# Fitting a minibinder to a strand edge and its neighbouring helix

An exposed β-strand edge offers backbone hydrogen bonds, but water can supply those too. A binder must also fit the side chains around it. On this target, a Bet v I/Major latex protein domain-containing protein, the strand lies beside a helix, and the site mixes greasy, polar and charged groups.

Target sequence: MSLTGKITTEFGIVSPAEKFFHIIAKQLHHVQNITDQVHHGKVHEGDWHAVGSVREWTYVIDGEVTQAKEKFEVVDEDNNTIIVTLFDGDVGKKYKLLKVTLQLNDNKDNDGAGAVIKWTIDYEKIDKDIAAPYGYLGYLTKVTEDIDAHILKA

Starting binder, a 91-residue minibinder: EEEVEEAIEFILRAAEKGGSVIIEGPGFTFSVNGGNMTITVEDPEATVSLESLVDFLEELLENVDLSEEDRERIEELIEELEEKIEELEEQ

Predicted structure:
């Protein structure tokens, strides 16, 4: 019996890839002011931007307030790729592994306008009765939309 | 049950924006791409969660305004999965 799985979603955004990547990689401390899905964030270990740094978040999954730590495992500016792991708090009660990968590519067919964002969730459940983390699709999608809209207003 | 329903709604809302969703579980793959839905069961004997997959598909039928074509494909798949569940229970 396997407790692991993968959930992938890919969709278009109107912002250029590097502007969206910049929000996550360099301005992550502002995201709680950009979307109502993120209630609070603070640095737990390190700083907001470095590989290996750990943040603590309070956010909403499936209408439920959730607390977890987040560690930057990879920040690859050349390929607009970020990999994080979520752990401890409410997440640690459900998953041995919860890894989220962000990948951004410019949509060159729109004269360099817009991008395609790909979110990948790799997980291992603690127990067979724990649901797969489907709620993160809604969360990541809504956060993505809010960040995209924020960039457009700037 | 409410968590499953809400997750399904977000999955399908994301897919409706012209994107894709791929869910890879033990022995199965579910995908939505451009409004088209596909589910493949590669090894029903490898997953203990066939009943959970049936529940997910039934929630999809109840809560999403699907094309008649997609509805029929999902209904056929549920029947196939229920047959496989019966086969496994008889072993």
């Amino acid at each position: 019996m396997s407790l692991t799985g993968k959930i992938t979603t890919e969709f278009g955004i109107v912002s250029p890839a590097e502007k969206f990547f910049h929000i996550i990689a360099k301005q992550l401390h502002h995201v709680q002011n950009i979307t109502d899905q993120v209630h609070h964030g603070k640095v737990h270990e390190g700083d907001w931007h470095a590989v290996g740094s750990v943040r603590e978040w309070t956010y909403v999954i499936d209408g439920e307030v959730t607390q977890a730590k987040e560690k930057f495992e990879v920040v690859d500016e050349d390929n607009n790729t970020i990999i994080v792991t979520l752990f401890d708090g409410d997440v640690g009660k459900k998953y041995k592994l919860l890894k989220v990968t962000l990948q951004l590519n410019d949509n060159k067919d729109n004269d360099g306008a817009g991008a395609v964002i790909k979110w990948t969730i790799d997980y291992e459940k603690i127990d067979k009765d724990i649901a797969a983390p489907y709620g993160y699709l809604g969360y990541l999608t809504k956060v993505t939309e809010d960040i995209d809209a924020h960039i457009l207003k700037a | 049950e409410e968590e499953v329903e809400e997750a399904i709604e977000f999955i399908l809302r994301a897919a409706e924006k012209g994107g894709s969703v791929i869910i890879e579980g033990p022995g199965f793959t579910f995908s939505v791409n451009g409004g088209n839905m596909t589910i493949t069961v590669e090894d029903p004997e490898a997953t203990v969660s066939l009943e959970s997959l049936v529940d997910f598909l039934e929630e999809l039928l109840e809560n999403v305004d699907l094309s008649e074509e997609d509805r029929e494909r999902i209904e056929e798949l549920i029947e196939e999965l229920e047959e496989k569940i019966e086969e496994l229970e008889e072993q």

All structures and outcomes here are computed by a prediction model, and real binding may differ. Each trial makes replacements in the binder and is compared with the working design, the best one so far.

## The first helix and the pairing strand

What do E6Y and V21S do together? Binder Glu6 rests against the like-charged target Asp62, while binder Val21 grazes the target's Thr8, Thr9 and Leu137. The predicted effect is negative, and the model cannot place the variant reliably. Tyrosine may be too bulky, or serine too polar beside a leucine, but this trial cannot separate the two.

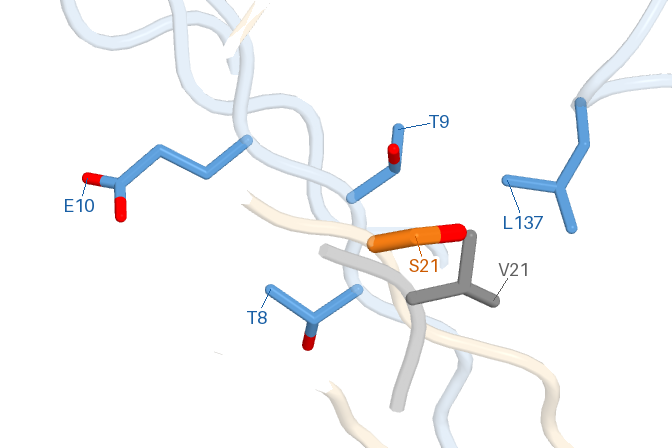
V21S is laid onto the earlier pose near target Thr8, Thr9, Glu10 and Leu137, with the old side chain gray, the new one orange and target residues blue. Only one of the repeated predictions is pictured each time, with dashes for its possible hydrogen bonds; the text counts only contacts that most of the models share.

How does the binder respond to A7R, I23V and E24Q? Its Ala7 lies against target Tyr134, its Ile23 against target Ile7 and Tyr134, and its Glu24 pairs backbones with target Lys6 and leans on it. The combination has a negative predicted effect, with no dependable pose. Arginine could crowd the tyrosine, valine offers less greasy surface, and glutamine gives up a charge near the lysine. Any of these might contribute.

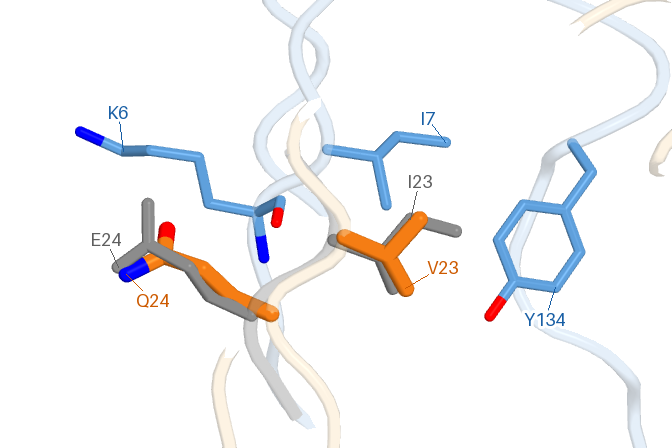
E24Q and I23V are shown with target Lys6, Ile7 and Tyr134.

What follows from E6A, A7G and S20I? Binder Glu6 sits against target Asp62, binder Ala7 touches target Tyr134, and binder Ser20 makes backbone hydrogen bonds with target Thr9 and Glu10. The predicted effect is strongly positive, and all three replacements enter the working design.

The pose shifts. Binder Ala6 now meets target Lys142, binder Gly7 skims target Gly138, and binder Ile20 keeps the backbone bonds while adding packing on target Glu10. Binder Arg13 reaches target Phe11, although binder Lys17 loses its salt bridge to target Glu145. Removing a charge repulsion, making room between the helices and adding a strand-favoring residue are all plausible benefits.

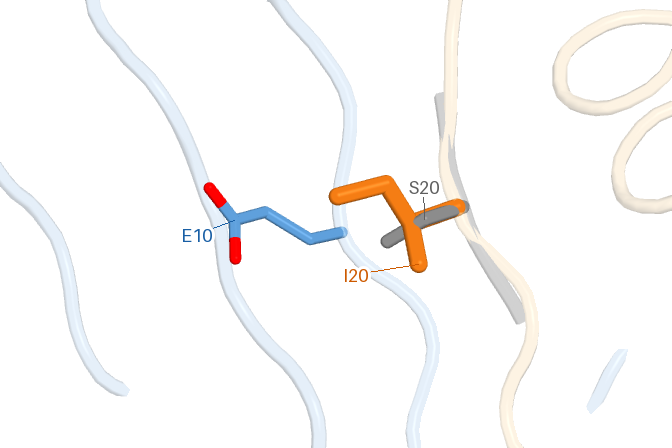
S20I is shown beside target Glu10.

## The rim of the interface

What happens with A6M, F28M and E45Q? Binder Ala6 packs against target Lys142, while binder Phe28 and Glu45 only brush target Tyr134 and Met1, respectively. A large negative effect is predicted, and the binder's placement becomes uncertain. Methionine may not fit where alanine did, or losing the phenylalanine ring may loosen the binder's own core.

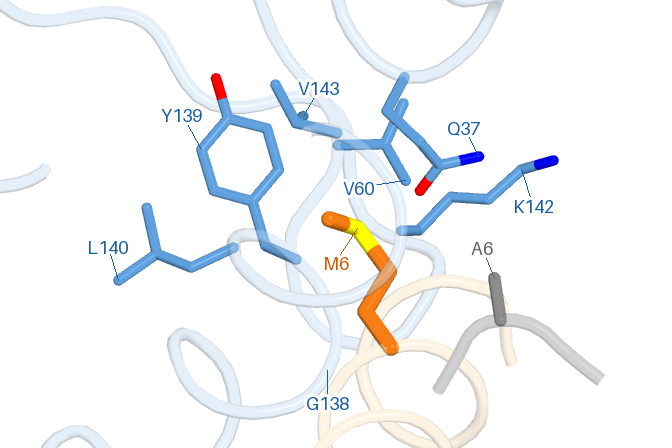
A6M is laid onto the earlier pose among target residues including Gln37, Val60, Gly138, Tyr139 and Lys142.

How do E24K, P26N and E45K fare? Binder Glu24 pairs with target Lys6, binder Pro26 rests on target Met1 and Ser2, and binder Glu45 is just within reach of that methionine. The predicted effect is strongly negative, and no trustworthy pose emerges. The charge reversals may be unwelcome near the target's lysines, and the loop may miss proline's rigidity.

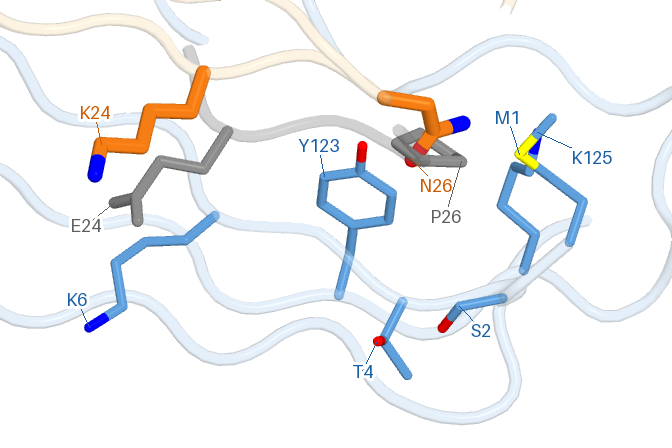
P26N and E24K are laid onto the earlier pose near target Met1, Ser2, Lys6 and Lys125.

What comes of E9Q, G18F and E45M? Binder Glu9 lies on target Thr141, near the like-charged target Glu145. Binder Gly18 grazes target Phe11 and Gly12, and binder Glu45 grazes target Met1. Here the predicted effect is large and negative.

Binder Phe18 packs on target Phe11, but the binder's Gln9 and Met45 find no lasting partner. The pose moves, binder Ala6 leaves target Lys142, and binder Arg13 loses both target Phe11 and a salt bridge to target Glu145. The new aromatic contact may come at the expense of the helix's seating.

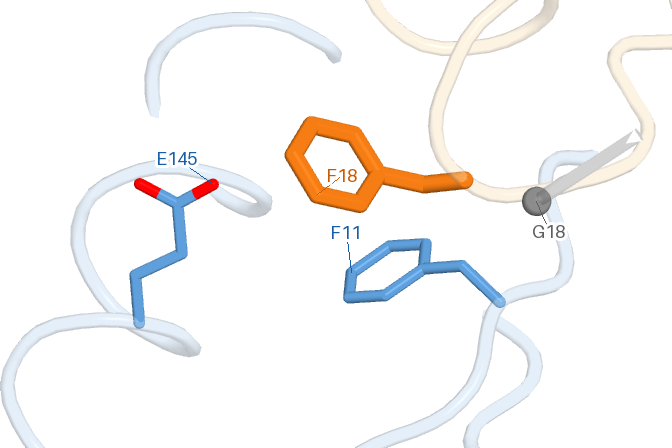
G18F is shown with target Phe11 and Glu145.

Does N63E matter, given that Asn63, in the binder's second helix, has no steady contact with the target? Its predicted effect is strongly negative. The new glutamate makes no steady contact either, so the interface does not explain the result.

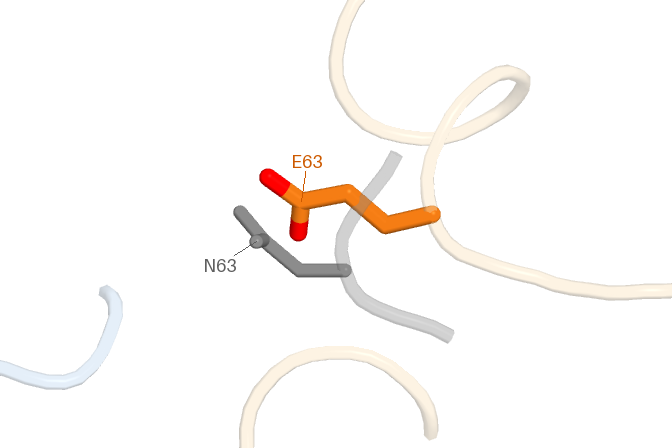
N63E is shown with no target residue close enough to draw.

What does G19M do in the loop before the pairing strand, where binder Gly19 lightly touches target Glu10 and Phe11? On its own it has a large negative predicted effect and leaves the pose unresolved. Glycine allows backbone angles that other residues resist, so the loop probably needs either that freedom or the absence of a side chain.

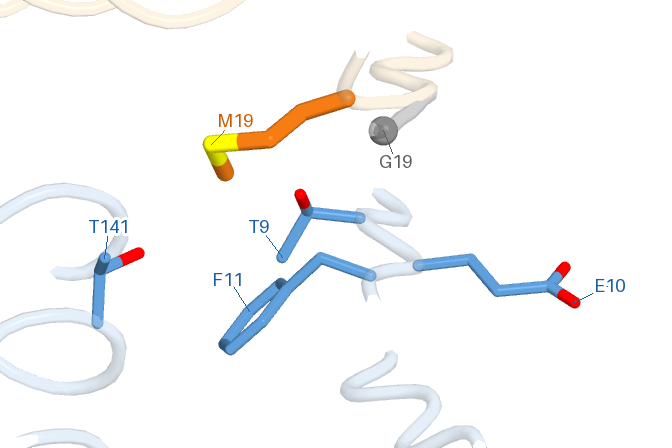
G19M is shown with target Thr9, Glu10, Phe11 and Thr141.

And what of S49E, where Ser49 of the binder's second helix makes only glancing contact with target Tyr134? The predicted effect is positive, and the working design takes on Glu49. The longer, acidic side chain forms a salt bridge with target Lys125. With no other replacement present, that charge pairing is the likely reason.

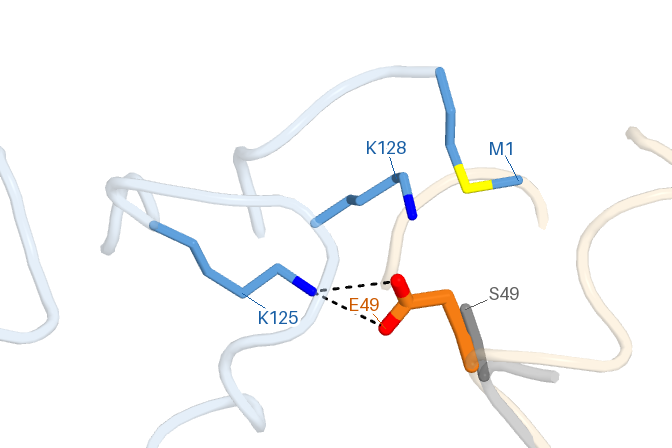
S49E is shown with target Met1, Lys125 and Lys128.

## Along the strand and between the helices

What is the result of R13N, E24D and G25Y? Binder Arg13 packs on target Phe11, hydrogen-bonds to the backbone of target Gly12 and forms a salt bridge with target Glu145. Binder Glu24 pairs with target Lys6, and binder Gly25 skims target Thr4 and Tyr123. The prediction is a strongly negative effect, without a reliable pose. Asparagine lacks arginine's reach and charge, aspartate suits strands poorly, and tyrosine needs far more room than glycine, so there are several possible causes.

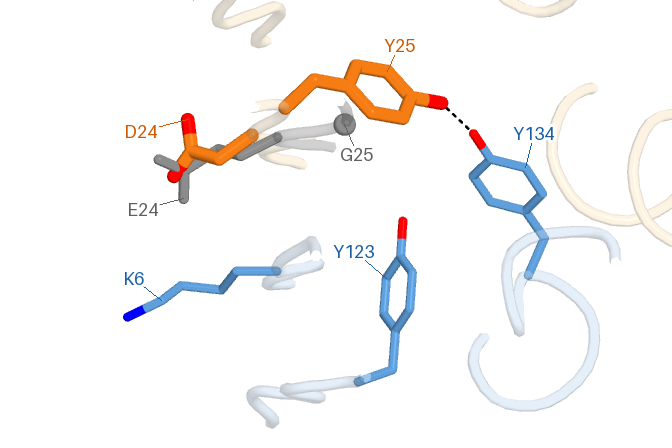
G25Y and E24D are shown with target Lys6, Tyr123 and Tyr134.

How do I22T, I23V and E45D affect the complex? Binder Ile22 pairs backbones with target Thr8, binder Ile23 packs on target Ile7 and Tyr134, and binder Glu45 brushes target Met1. Their predicted effect is negative by a wide margin.

The binder's Thr22 and Val23 keep the same partners, its Asp45 has none, and its Glu9 leaves target Thr141. These modest changes do not readily explain so large an effect, though smaller strand residues may pack less snugly.

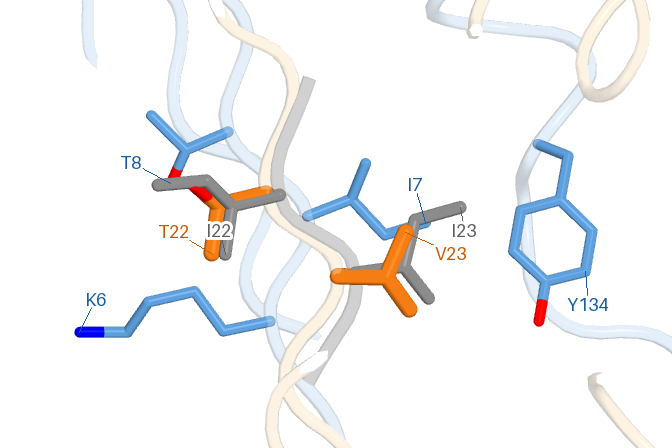
I23V and I22T are shown with target Lys6, Ile7, Thr8 and Tyr134.

What do E3D and F10N change? In the working design, binder Glu3 has no steady partner, and binder Phe10 lies on target Leu137 and Gly138. The pair has a positive predicted effect, and both are carried forward.

Binder Asn10 hydrogen-bonds to target Thr9 and Thr141, linking the target's strand and helix. Binder Asp3 packs on target Gln37 and hydrogen-bonds to the backbone of target Asp62, despite their like charges. Binder Glu2 gains a salt bridge with target Lys142, and binder Ala6 gains packing on target Thr141. These additions seem to outweigh the lost packing, which includes binder Phe56 on target Gly135, but neither replacement can be credited alone.

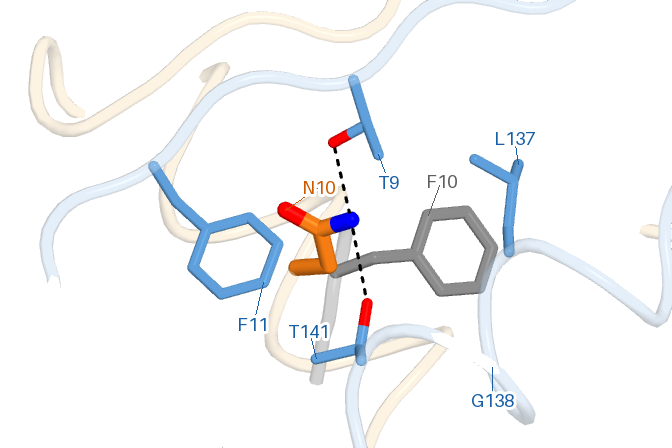
F10N is shown with target Thr9, Phe11, Leu137, Gly138 and Thr141.

Where do G7M, G19I and I20K lead? Binder Gly7 skims target Gly138, binder Gly19 grazes target Glu10, and binder Ile20 packs on that glutamate while making backbone bonds to it and to target Thr9. The predicted effect is strongly negative.

Binder Met7 reaches target Tyr134 and binder Ile19 reaches target Phe11, while binder Lys20 keeps the backbone bonds without the packing. The pose shifts, separating binder Glu2 from target Lys142 and binder Asp3 from target Gln37. Filling the glycine positions may push the first helix out of place.

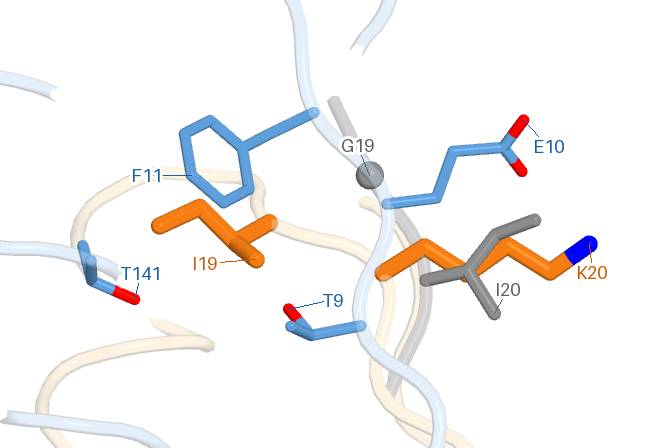
I20K and G19I are shown with target Thr9, Glu10, Phe11 and Thr141.

What does I23V do by itself, shortening the binder residue that lies against target Ile7 and Tyr134? A negative effect is predicted. Binder Val23 keeps the tyrosine but loses the isoleucine, binder Val21 leaves target Leu137, and binder Asn10 loses its bond to target Thr141. Valine does reach target Ile7 in another variant, so the likely issue is a less complete fit overall.

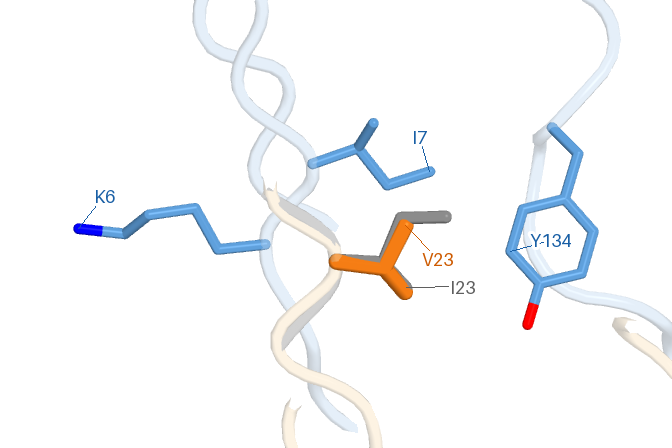
I23V is shown with target Lys6, Ile7 and Tyr134.

How do N10F, I20K and E90A turn out? Binder Asn10 bonds to target Thr9 and Thr141, binder Ile20 pairs with the target strand and packs on its Glu10, and binder Glu90 has no steady target contact. Together they have a large negative predicted effect.

Binder Phe10 packs on target Thr141 but cannot supply the hydrogen bonds, and binder Ala90 remains unengaged. Binder Lys20 keeps the pairing and forms a salt bridge with target Glu10, while binder Asp3 loses its bond to target Asp62. The new bridge apparently does not repay the lost hydrogen bonds and packing.

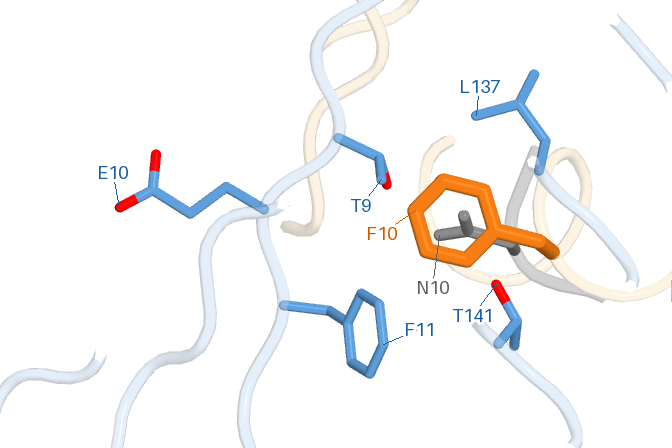
N10F is shown with target Thr9, Glu10, Phe11, Leu137 and Thr141.

What about A6K, G7M and I23V? Binder Ala6 rests on target Thr141 and Lys142, binder Gly7 skims target Gly138, and binder Ile23 covers target Ile7 and Tyr134. The effect is predicted to be strongly negative.

Binder Val23 keeps both partners, but the binder's Lys6 and Met7 hold no steady contact, and its Glu2 and Asp3 lose their hold on target Lys142 and Asp62, respectively. Longer side chains probably keep the helix from settling, and the new lysine may also repel target Lys142.

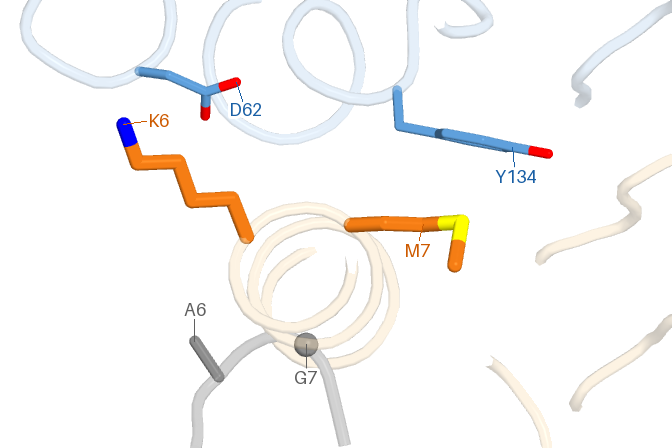
A6K and G7M are shown with target Asp62 and Tyr134, with the old binder laid onto the new pose.

How does the binder take G7M, I20K and V48E? Its Gly7 lies close to target Gly138, its Ile20 bonds to target Thr9 and Glu10 and packs on the latter, and its Val48 now has no steady target contact. The predicted effect is large and negative, and the model finds no secure placement. Crowding at binder position 7 and lost packing at position 20 would fit the earlier trials, although the new glutamate may contribute.

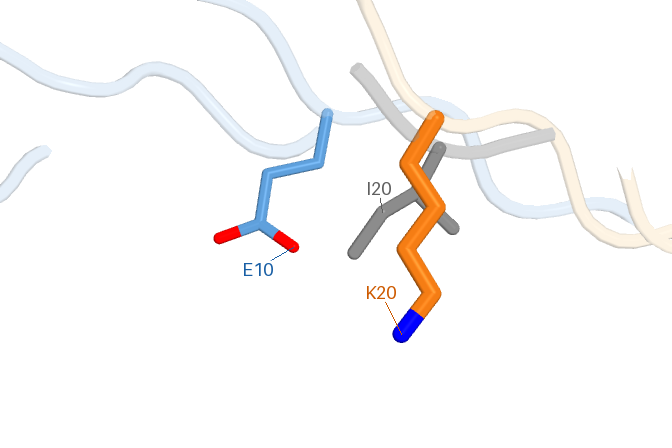
I20K is shown beside target Glu10.

## What the site asks of a binder

The best design carries E3D, E6A, A7G, F10N, S20I and S49E. It is predicted to be far better than the start, and its interface is modelled with confidence.

Final binder: EEDVEAGIENILRAAEKGGIVIIEGPGFTFSVNGGNMTITVEDPEATVELESLVDFLEELLENVDLSEEDRERIEELIEELEEKIEELEEQ

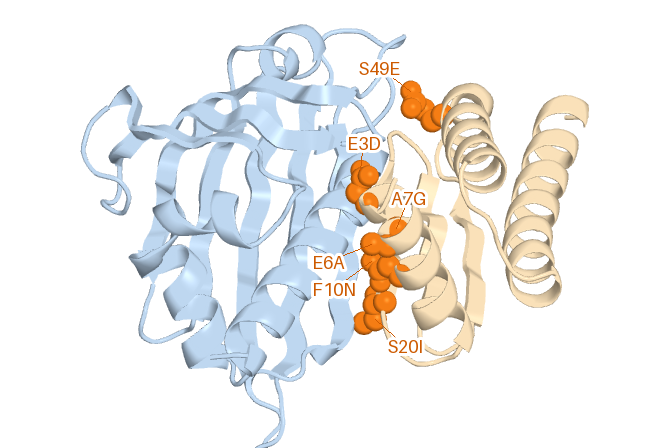
The whole final complex is shown with the target pale blue, the binder pale orange and the side chains that differ from the start as orange spheres.

The predictions favor a binder strand whose positions 20, 22 and 24 pair with target Glu10, Thr8 and Lys6. They favor isoleucine at binder position 23 against target Ile7 and Tyr134, supported by the binder's Leu53 and Phe56 on that tyrosine and its Val21 on target Leu137. Isoleucine at binder position 20 is also favored, though only tested in combinations.

On the binder's first helix, the favored pattern is small residues at positions 6 and 7, asparagine at 10 between target Thr9 and Thr141, and arginine at 13 against target Phe11. At the rim, binder Glu2 meets target Lys142, binder Asp3 bonds to the backbone of target Asp62, and binder Glu49 pairs with target Lys125. Of these, only Glu49 has support from a single replacement.

The predictions argue against replacing binder Gly19 with a large residue, shortening binder Ile23 and, for unexplained reasons, putting glutamate at binder position 63. With less certainty, they also discourage bulk at binder positions 6 and 7 and lysine at 20.